The target was a PadR family transcriptional regulator from the Terrabacteria group.

Target sequence: MVLGTARKPVPELSRGVVEHCVLSLVRDEPSYAFEIVRVLGSRGLVTSEGTIYPLLARLRRDGLVSTIWRESDAGPPRRYYRITTAGRQILDTFVADWASFRDAVDALLPAATLNEVQ

Starting minibinder sequence: SLEEEVLDILKEIIKKAVNVFSKLAKYYKENKDKVSKEEIENIMFKYAEKYVSEAMAAAKVYPSDKAIKLVRELFDYIFLFFGLLD

Folding the sequences together gives this model.
Amino acid sequence: MVLGTARKPVPELSRGVVEHCVLSLVRDEPSYAFEIVRVLGSRGLVTSEGTIYPLLARLRRDGLVSTIWRESDAGPPRRYYRITTAGRQILDTFVADWASFRDAVDALLPAATLNEVQ
Amino acid sequence: SLEEEVLDILKEIIKKAVNVFSKLAKYYKENKDKVSKEEIENIMFKYAEKYVSEAMAAAKVYPSDKAIKLVRELFDYIFLFFGLLD
Repeated sequence: MVLGTARKPVPELSRGVVEHCVLSLVRDEPSYAFEIVRVLGSRGLVTSEGTIYPLLARLRRDGLVSTIWRESDAGPPRRYYRITTAGRQILDTFVADWASFRDAVDALLPAATLNEVQ
Repeated sequence: SLEEEVLDILKEIIKKAVNVFSKLAKYYKENKDKVSKEEIENIMFKYAEKYVSEAMAAAKVYPSDKAIKLVRELFDYIFLFFGLLD
């Protein structure tokens, strides 16, 4: 029963861990929804592929990503997402605070999963 | 063949998705005074989840480069129609 830990949760944790992962995926190079879902899925970070739509719409509405249309090899033009300056600032804050949050949680969690591997 | 059956299923899903999404986008465009963009987006999110889930399930039955390209094409169509709401 630790009331008001010395360190408040990062405001961006309420936004969602997956949303910040998406910002990271489009930080250096633009990407598109199928590729973003593929990468998140390969890491077990998405439970329903359709949830990417409201997530990307929210990031765009909040000004954290912008969109570019490009031709695709087959089918319709493809909507690419890239990070904005505001999105990069949000991501940088999250990355710094995630490390501290992860370390705090890990200090209290048992290491049982590591014992299972060995 | 099983591959042809999977590809046909994926093409049918794309056709259904394009039909539903084009109607939703047209409805919004013609009724902006009565329905918000967010209301239409929420309906489109529900259909996007349905069609993508169905397409991913079908592609897992017989994975192939052609099946993956069709799933990717479905995503591209869905996001095309979301863009038309802007």

All structures and effects on binding described here were computed, not measured.

## Variant 1: Leu80

We begin with the binder mutation Leu80→Tyr, which was predicted to strengthen binding greatly. The leucine, on helix 3, had rested against the target's Trp69. Tyrosine kept that contact and also reached target Pro76 and Pro77. Aromatic rings stack well against prolines, which probably outweighed two losses elsewhere: binder Glu49's hydrogen bond to target Ser48, and binder Arg72's packing against target Arg78. This variant became the parent sequence.

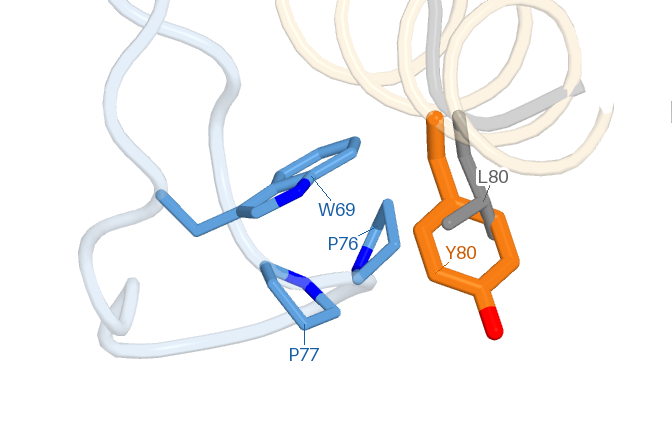
Binder Leu80→Tyr, with the old side chain in gray, the new one in orange, and target Trp69, Pro76 and Pro77 in blue. These views use one predicted model apiece and draw its polar contacts as dashes; some don't hold up in repeat predictions, and the text doesn't count them.

## Variant 2: Glu49 and Asp86

With Glu49→Leu on helix 2 and Asp86→Ser at the binder's tail, predicted affinity decreased sharply. Leucine stayed against target Gly50 and added Thr51, but serine only grazed target Arg60 and Arg79, where aspartate had formed salt bridges. Losing those charge pairs was a plausible cause, although neither mutation was tested alone.

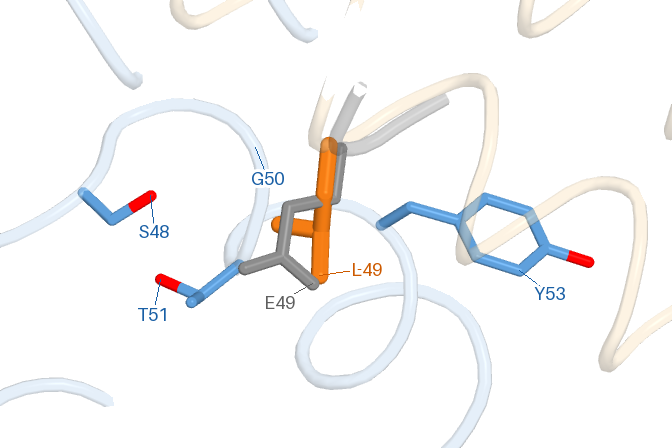
Binder Glu49→Leu beside target Ser48, Gly50, Thr51 and Tyr53.

## Variant 3: Val52

Val52→Trp, also on helix 2, was strongly disfavored by the calculation. Valine had fitted against the target's Glu49 and Tyr53, whereas the tryptophan variant could not be placed reliably. The double ring was probably too bulky for this space.

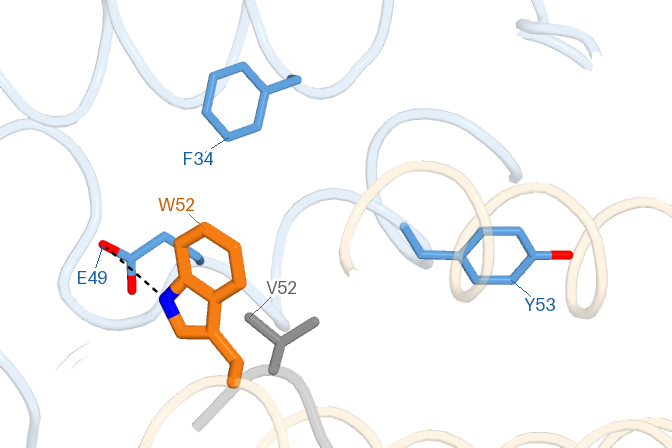
Binder Val52→Trp with target Phe34, Glu49 and Tyr53.

## Variant 4: Phe75

Back on helix 3, Phe75→Tyr made the design far less likely to bind, by the model. Phenylalanine had occupied a hydrophobic patch formed by target Ala33, Phe34, Val37 and Tyr53. With tyrosine, the binding geometry became uncertain. Burying a hydroxyl without a partner is costly, and that may have been the trouble.

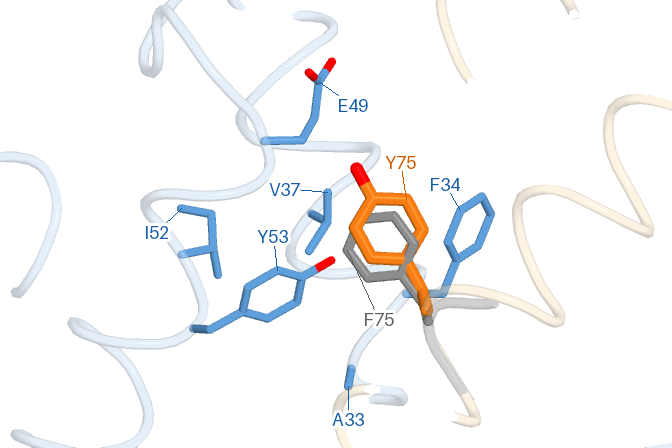
Binder Phe75→Tyr among target Ala33, Phe34, Val37 and Tyr53.

## Variant 5: Asp76

One residue along, Asp76→Ala was predicted to weaken binding greatly. Aspartate had lain against target Pro76 and Arg78, forming a salt bridge with the arginine. The alanine variant gave no dependable structure of the complex, plausibly because a methyl group could not replace that charge pair.

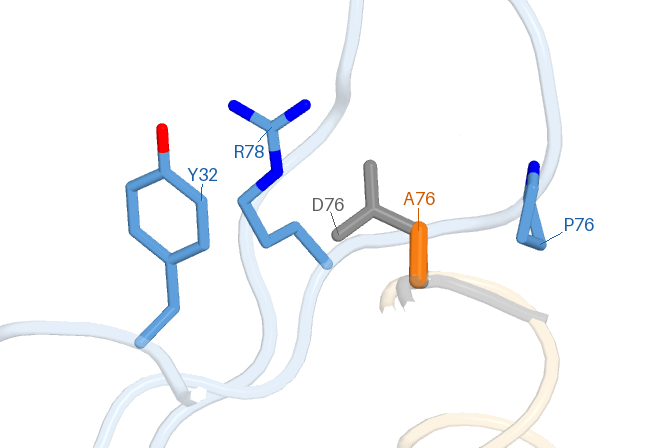
Binder Asp76→Ala, overlaid on the parent's pose, with target Tyr32, Pro76 and Arg78.

## Variant 6: Asp76 again

The Asp76→Gln variant was predicted to bind much more weakly than the parent sequence, and its contacts could not be assigned. Glutamine can form hydrogen bonds, but it is neutral and longer than aspartate. Polarity alone apparently could not stand in for the salt bridge to target Arg78.

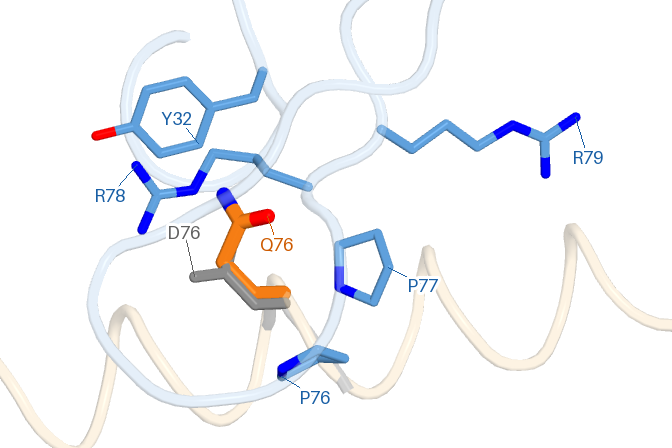
Binder Asp76→Gln, overlaid on the parent's pose, near target Tyr32, Pro76 and Arg78.

## Variant 7: Arg72

Arg72→Gln, a turn earlier on helix 3, decreased predicted affinity. Arginine had leaned on target Tyr32 and Phe34, close to the like charge of target Arg78. Glutamine kept both aromatic contacts, hydrogen-bonded to Tyr32 and touched Arg78. These contacts looked favorable, so they did not explain the result.

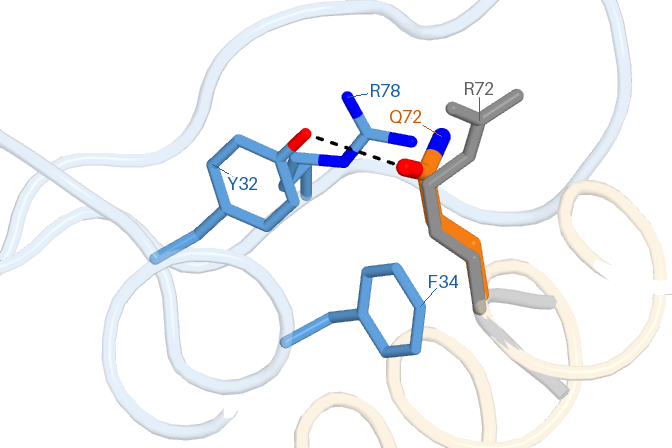
Binder Arg72→Gln with target Tyr32, Phe34 and Arg78.

## Variant 8: Asp76 and Tyr77

The calculation heavily disfavored Asp76→His combined with Tyr77→Val. Both original helix 3 residues had touched target Pro76, and no trustworthy arrangement emerged for their replacements. Removing the acid that paired with target Arg78 fitted the earlier pattern, though valine's share remained unknown.

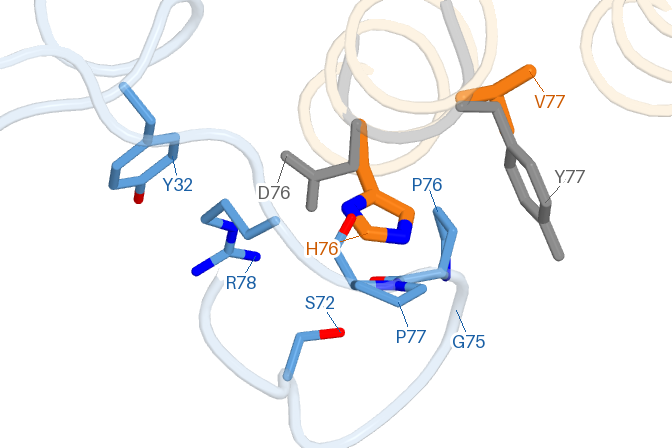
Binder Asp76→His and Tyr77→Val, overlaid on the parent's pose, near target Gly75, Pro76, Pro77 and Arg78.

## Variant 9: Arg72 and Glu73

With Arg72→Glu and Glu73→Leu, both on helix 3, predicted affinity increased. The new glutamate preserved the packing against target Tyr32 and Phe34, hydrogen-bonded to Tyr32, and replaced the like-charge encounter with target Arg78 by a salt bridge. Binder Glu73 had made no lasting contact, and leucine only brushed target Ala74, Gly75 and Pro76. Elsewhere, binder Glu49 lost contact with target Gly50.

Recall that glutamine at position 72 had made the same hydrogen bond without benefit. That pointed toward the negative charge, but a contribution from leucine could not be excluded. Both mutations entered the parent sequence.

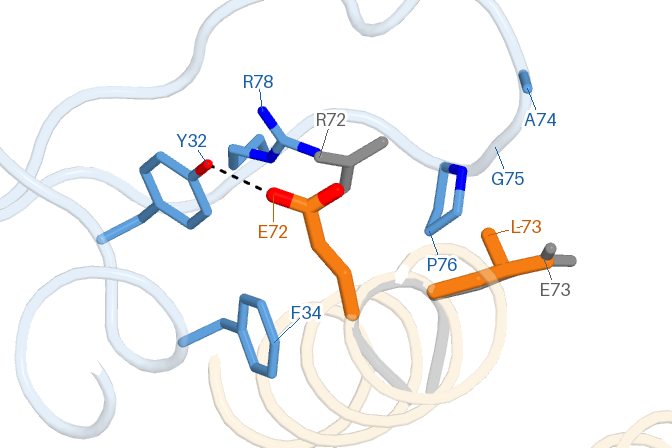
Binder Arg72→Glu and Glu73→Leu with target Tyr32, Phe34, Ala74, Gly75, Pro76 and Arg78.

## Variant 10: Tyr80

Tyr80→Ile left the design much less likely to bind, by the model. Tyrosine had spanned target Trp69, Pro76 and Pro77, while the isoleucine variant's placement was doubtful. A shorter, branched side chain presumably could not cover that surface as a flat ring did.

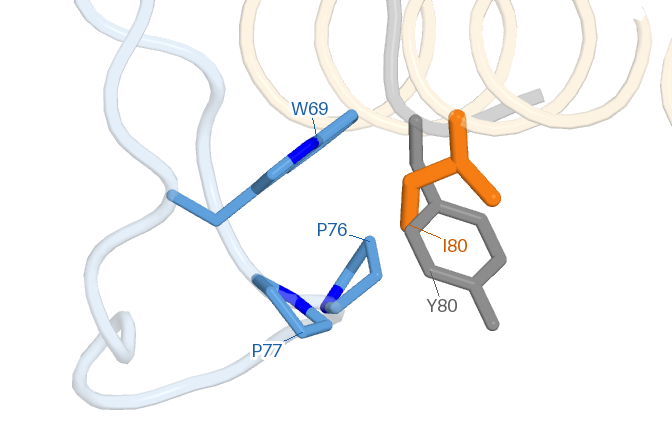
Binder Tyr80→Ile beside target Trp69, Pro76 and Pro77.

## Variant 11: Asp86

At the binder's tail, Asp86→Glu left predicted affinity essentially unchanged. Glutamate retained the salt bridges to target Arg60 and Arg79 and added packing against Arg60. Either acid seemed to serve, and the parent sequence kept aspartate.

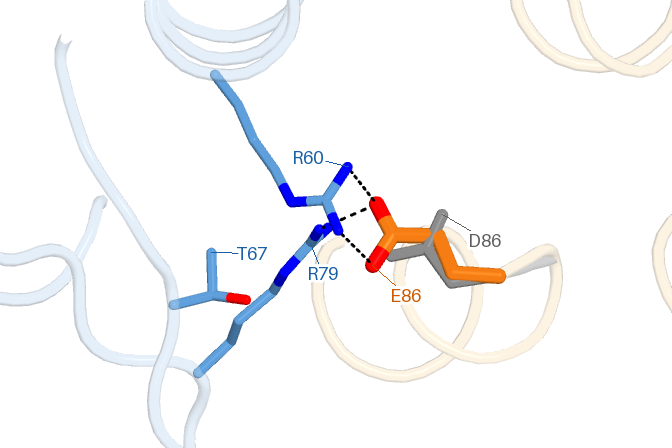
Binder Asp86→Glu with target Arg60, Thr67 and Arg79.

## Variant 12: Tyr80 again

Tyr80→Lys was predicted to weaken binding severely. The ring's contacts with target Trp69, Pro76 and Pro77 gave way to an interface the model could not resolve. A flexible, charged chain was probably a poor match for those largely nonpolar rings.

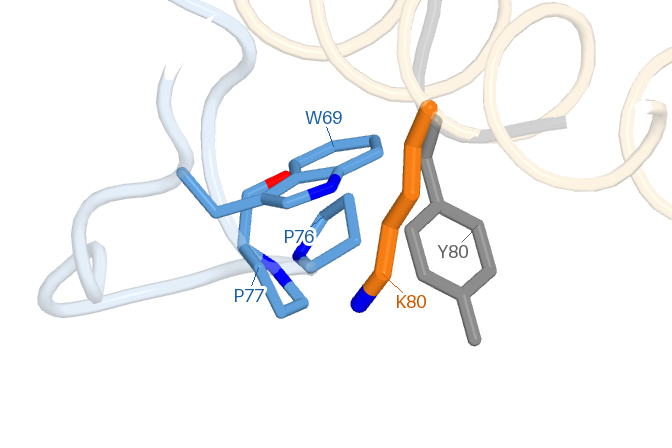
Binder Tyr80→Lys, overlaid on the parent's pose, with target Trp69, Pro76 and Pro77.

## Variant 13: Phe79

The variant carrying Phe79→Ser, on helix 3, was predicted to bind more tightly. Phenylalanine had contacted target Ala33, Tyr53, Leu56, Arg79 and Tyr81. Serine packed only against Arg79, but it hydrogen-bonded to Tyr53. The backbone of binder Phe75 also gained a hydrogen bond to that tyrosine, and binder Val52 reached target Gly50.

Why would giving up so much packing help? Perhaps the smaller residue let target Tyr53 settle where its hydroxyl found partners. Ser79 was carried forward in the parent sequence.

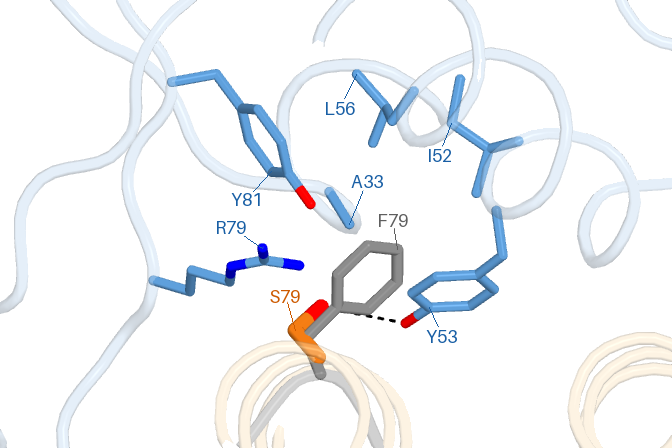
Binder Phe79→Ser among target Ala33, Tyr53, Leu56, Arg79 and Tyr81.

## Variant 14: Gly83

Gly83→Asp, near the end of helix 3, was disfavored by the calculation. Glycine had scarcely reached target Trp69 and Arg79. Aspartate pressed against both, with a hydrogen bond to the first and a salt bridge to the second. However, binder Ser79 lost its hydrogen bond to target Tyr53 and its contact with target Arg79. The new interactions may have displaced more valuable ones.

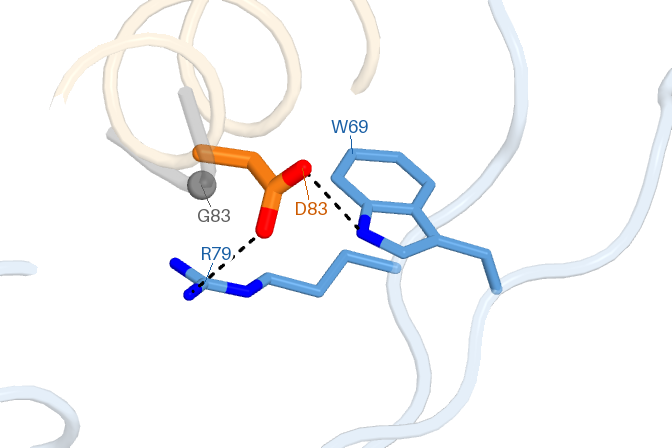
Binder Gly83→Asp beside target Trp69 and Arg79.

## Variant 15: Lys37

On helix 2, Lys37→Tyr made no appreciable difference to predicted binding. Lysine had sat near the like charge of target Arg60, and tyrosine merely skimmed that residue. Any repulsion there was probably minor, and the parent sequence retained lysine.

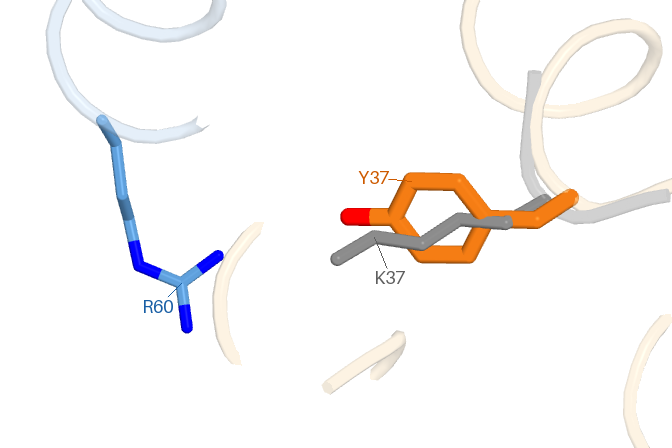
Binder Lys37→Tyr near target Arg60.

## Variant 16: Phe75 again

Predicted affinity decreased with Phe75→Val. Valine held on to target Ala33 and Phe34 and kept the backbone hydrogen bond to target Tyr53, but no longer packed against Val37 or Tyr53. Binder Ser79 also lost its hold on target Tyr53 and Arg79. Valine appeared too small to fill the patch.

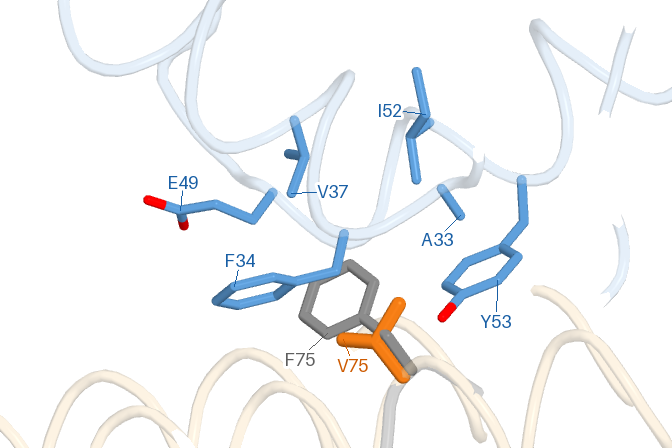
Binder Phe75→Val among target Ala33, Phe34, Val37 and Tyr53.

## Variant 17: Met56 and Tyr77

Met56→Arg on helix 2, together with Tyr77→Asp on helix 3, was predicted to weaken binding greatly. Methionine had rested on target Glu49 and tyrosine on target Pro76, and the variant could not be positioned with any certainty. Trading packing surfaces for charges may have been costly, but the two effects could not be separated.

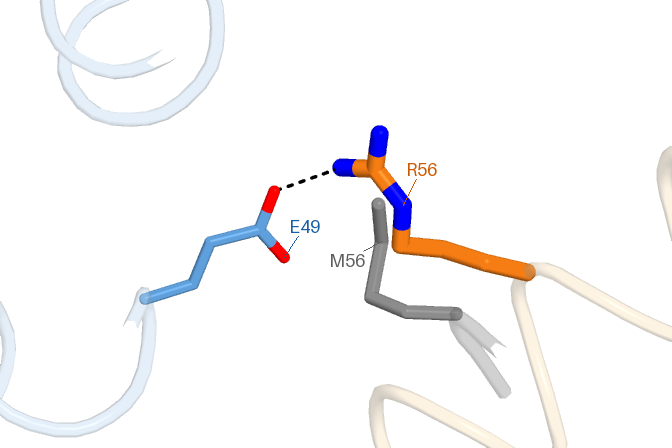
Binder Met56→Arg beside target Glu49.

## What the predictions favored

The best design was variant 13, which carried Arg72→Glu, Glu73→Leu, Phe79→Ser and Leu80→Tyr. It was predicted to bind far more tightly than the starting design, with a confidently modelled interface.

Final sequence: SLEEEVLDILKEIIKKAVNVFSKLAKYYKENKDKVSKEEIENIMFKYAEKYVSEAMAAAKVYPSDKAIKLVELLFDYISYFFGLLD

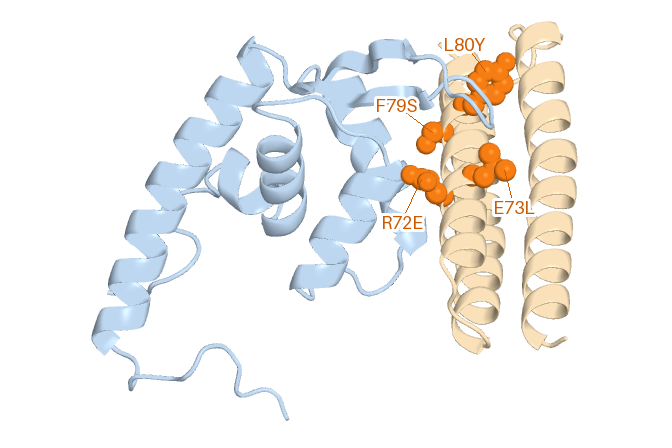
The final complex, with the target in pale blue, the binder in pale orange, and side chains that differ from the start as orange spheres.

So what did this target want? In the predictions, binder helix 3 carried most of the interface. They favored phenylalanine at position 75 for the target's hydrophobic patch, tyrosine at 80 across target Trp69, Pro76 and Pro77, and a small, polar serine at 79 beside target Tyr53. Around these, binder Ile68 and Val71 covered target Phe34, while binder Phe45, Ala48, Ile78 and Phe82 surrounded target Tyr53.

The favored designs also met the target's arginines with acids: binder Glu72 and Asp76 for Arg78, and either aspartate or glutamate at 86 for Arg60 and Arg79.

The predictions argued against tryptophan at binder position 52, glutamine at 72, tyrosine or valine at 75, losing the acid at 76, and the nonaromatic residues tried at 80. Replacing binder Glu49, Met56 or Tyr77 was disfavored too, though only tested in paired mutations. Finally, they preferred glycine to aspartate at 83, a reminder to weigh each new contact against those it disturbs.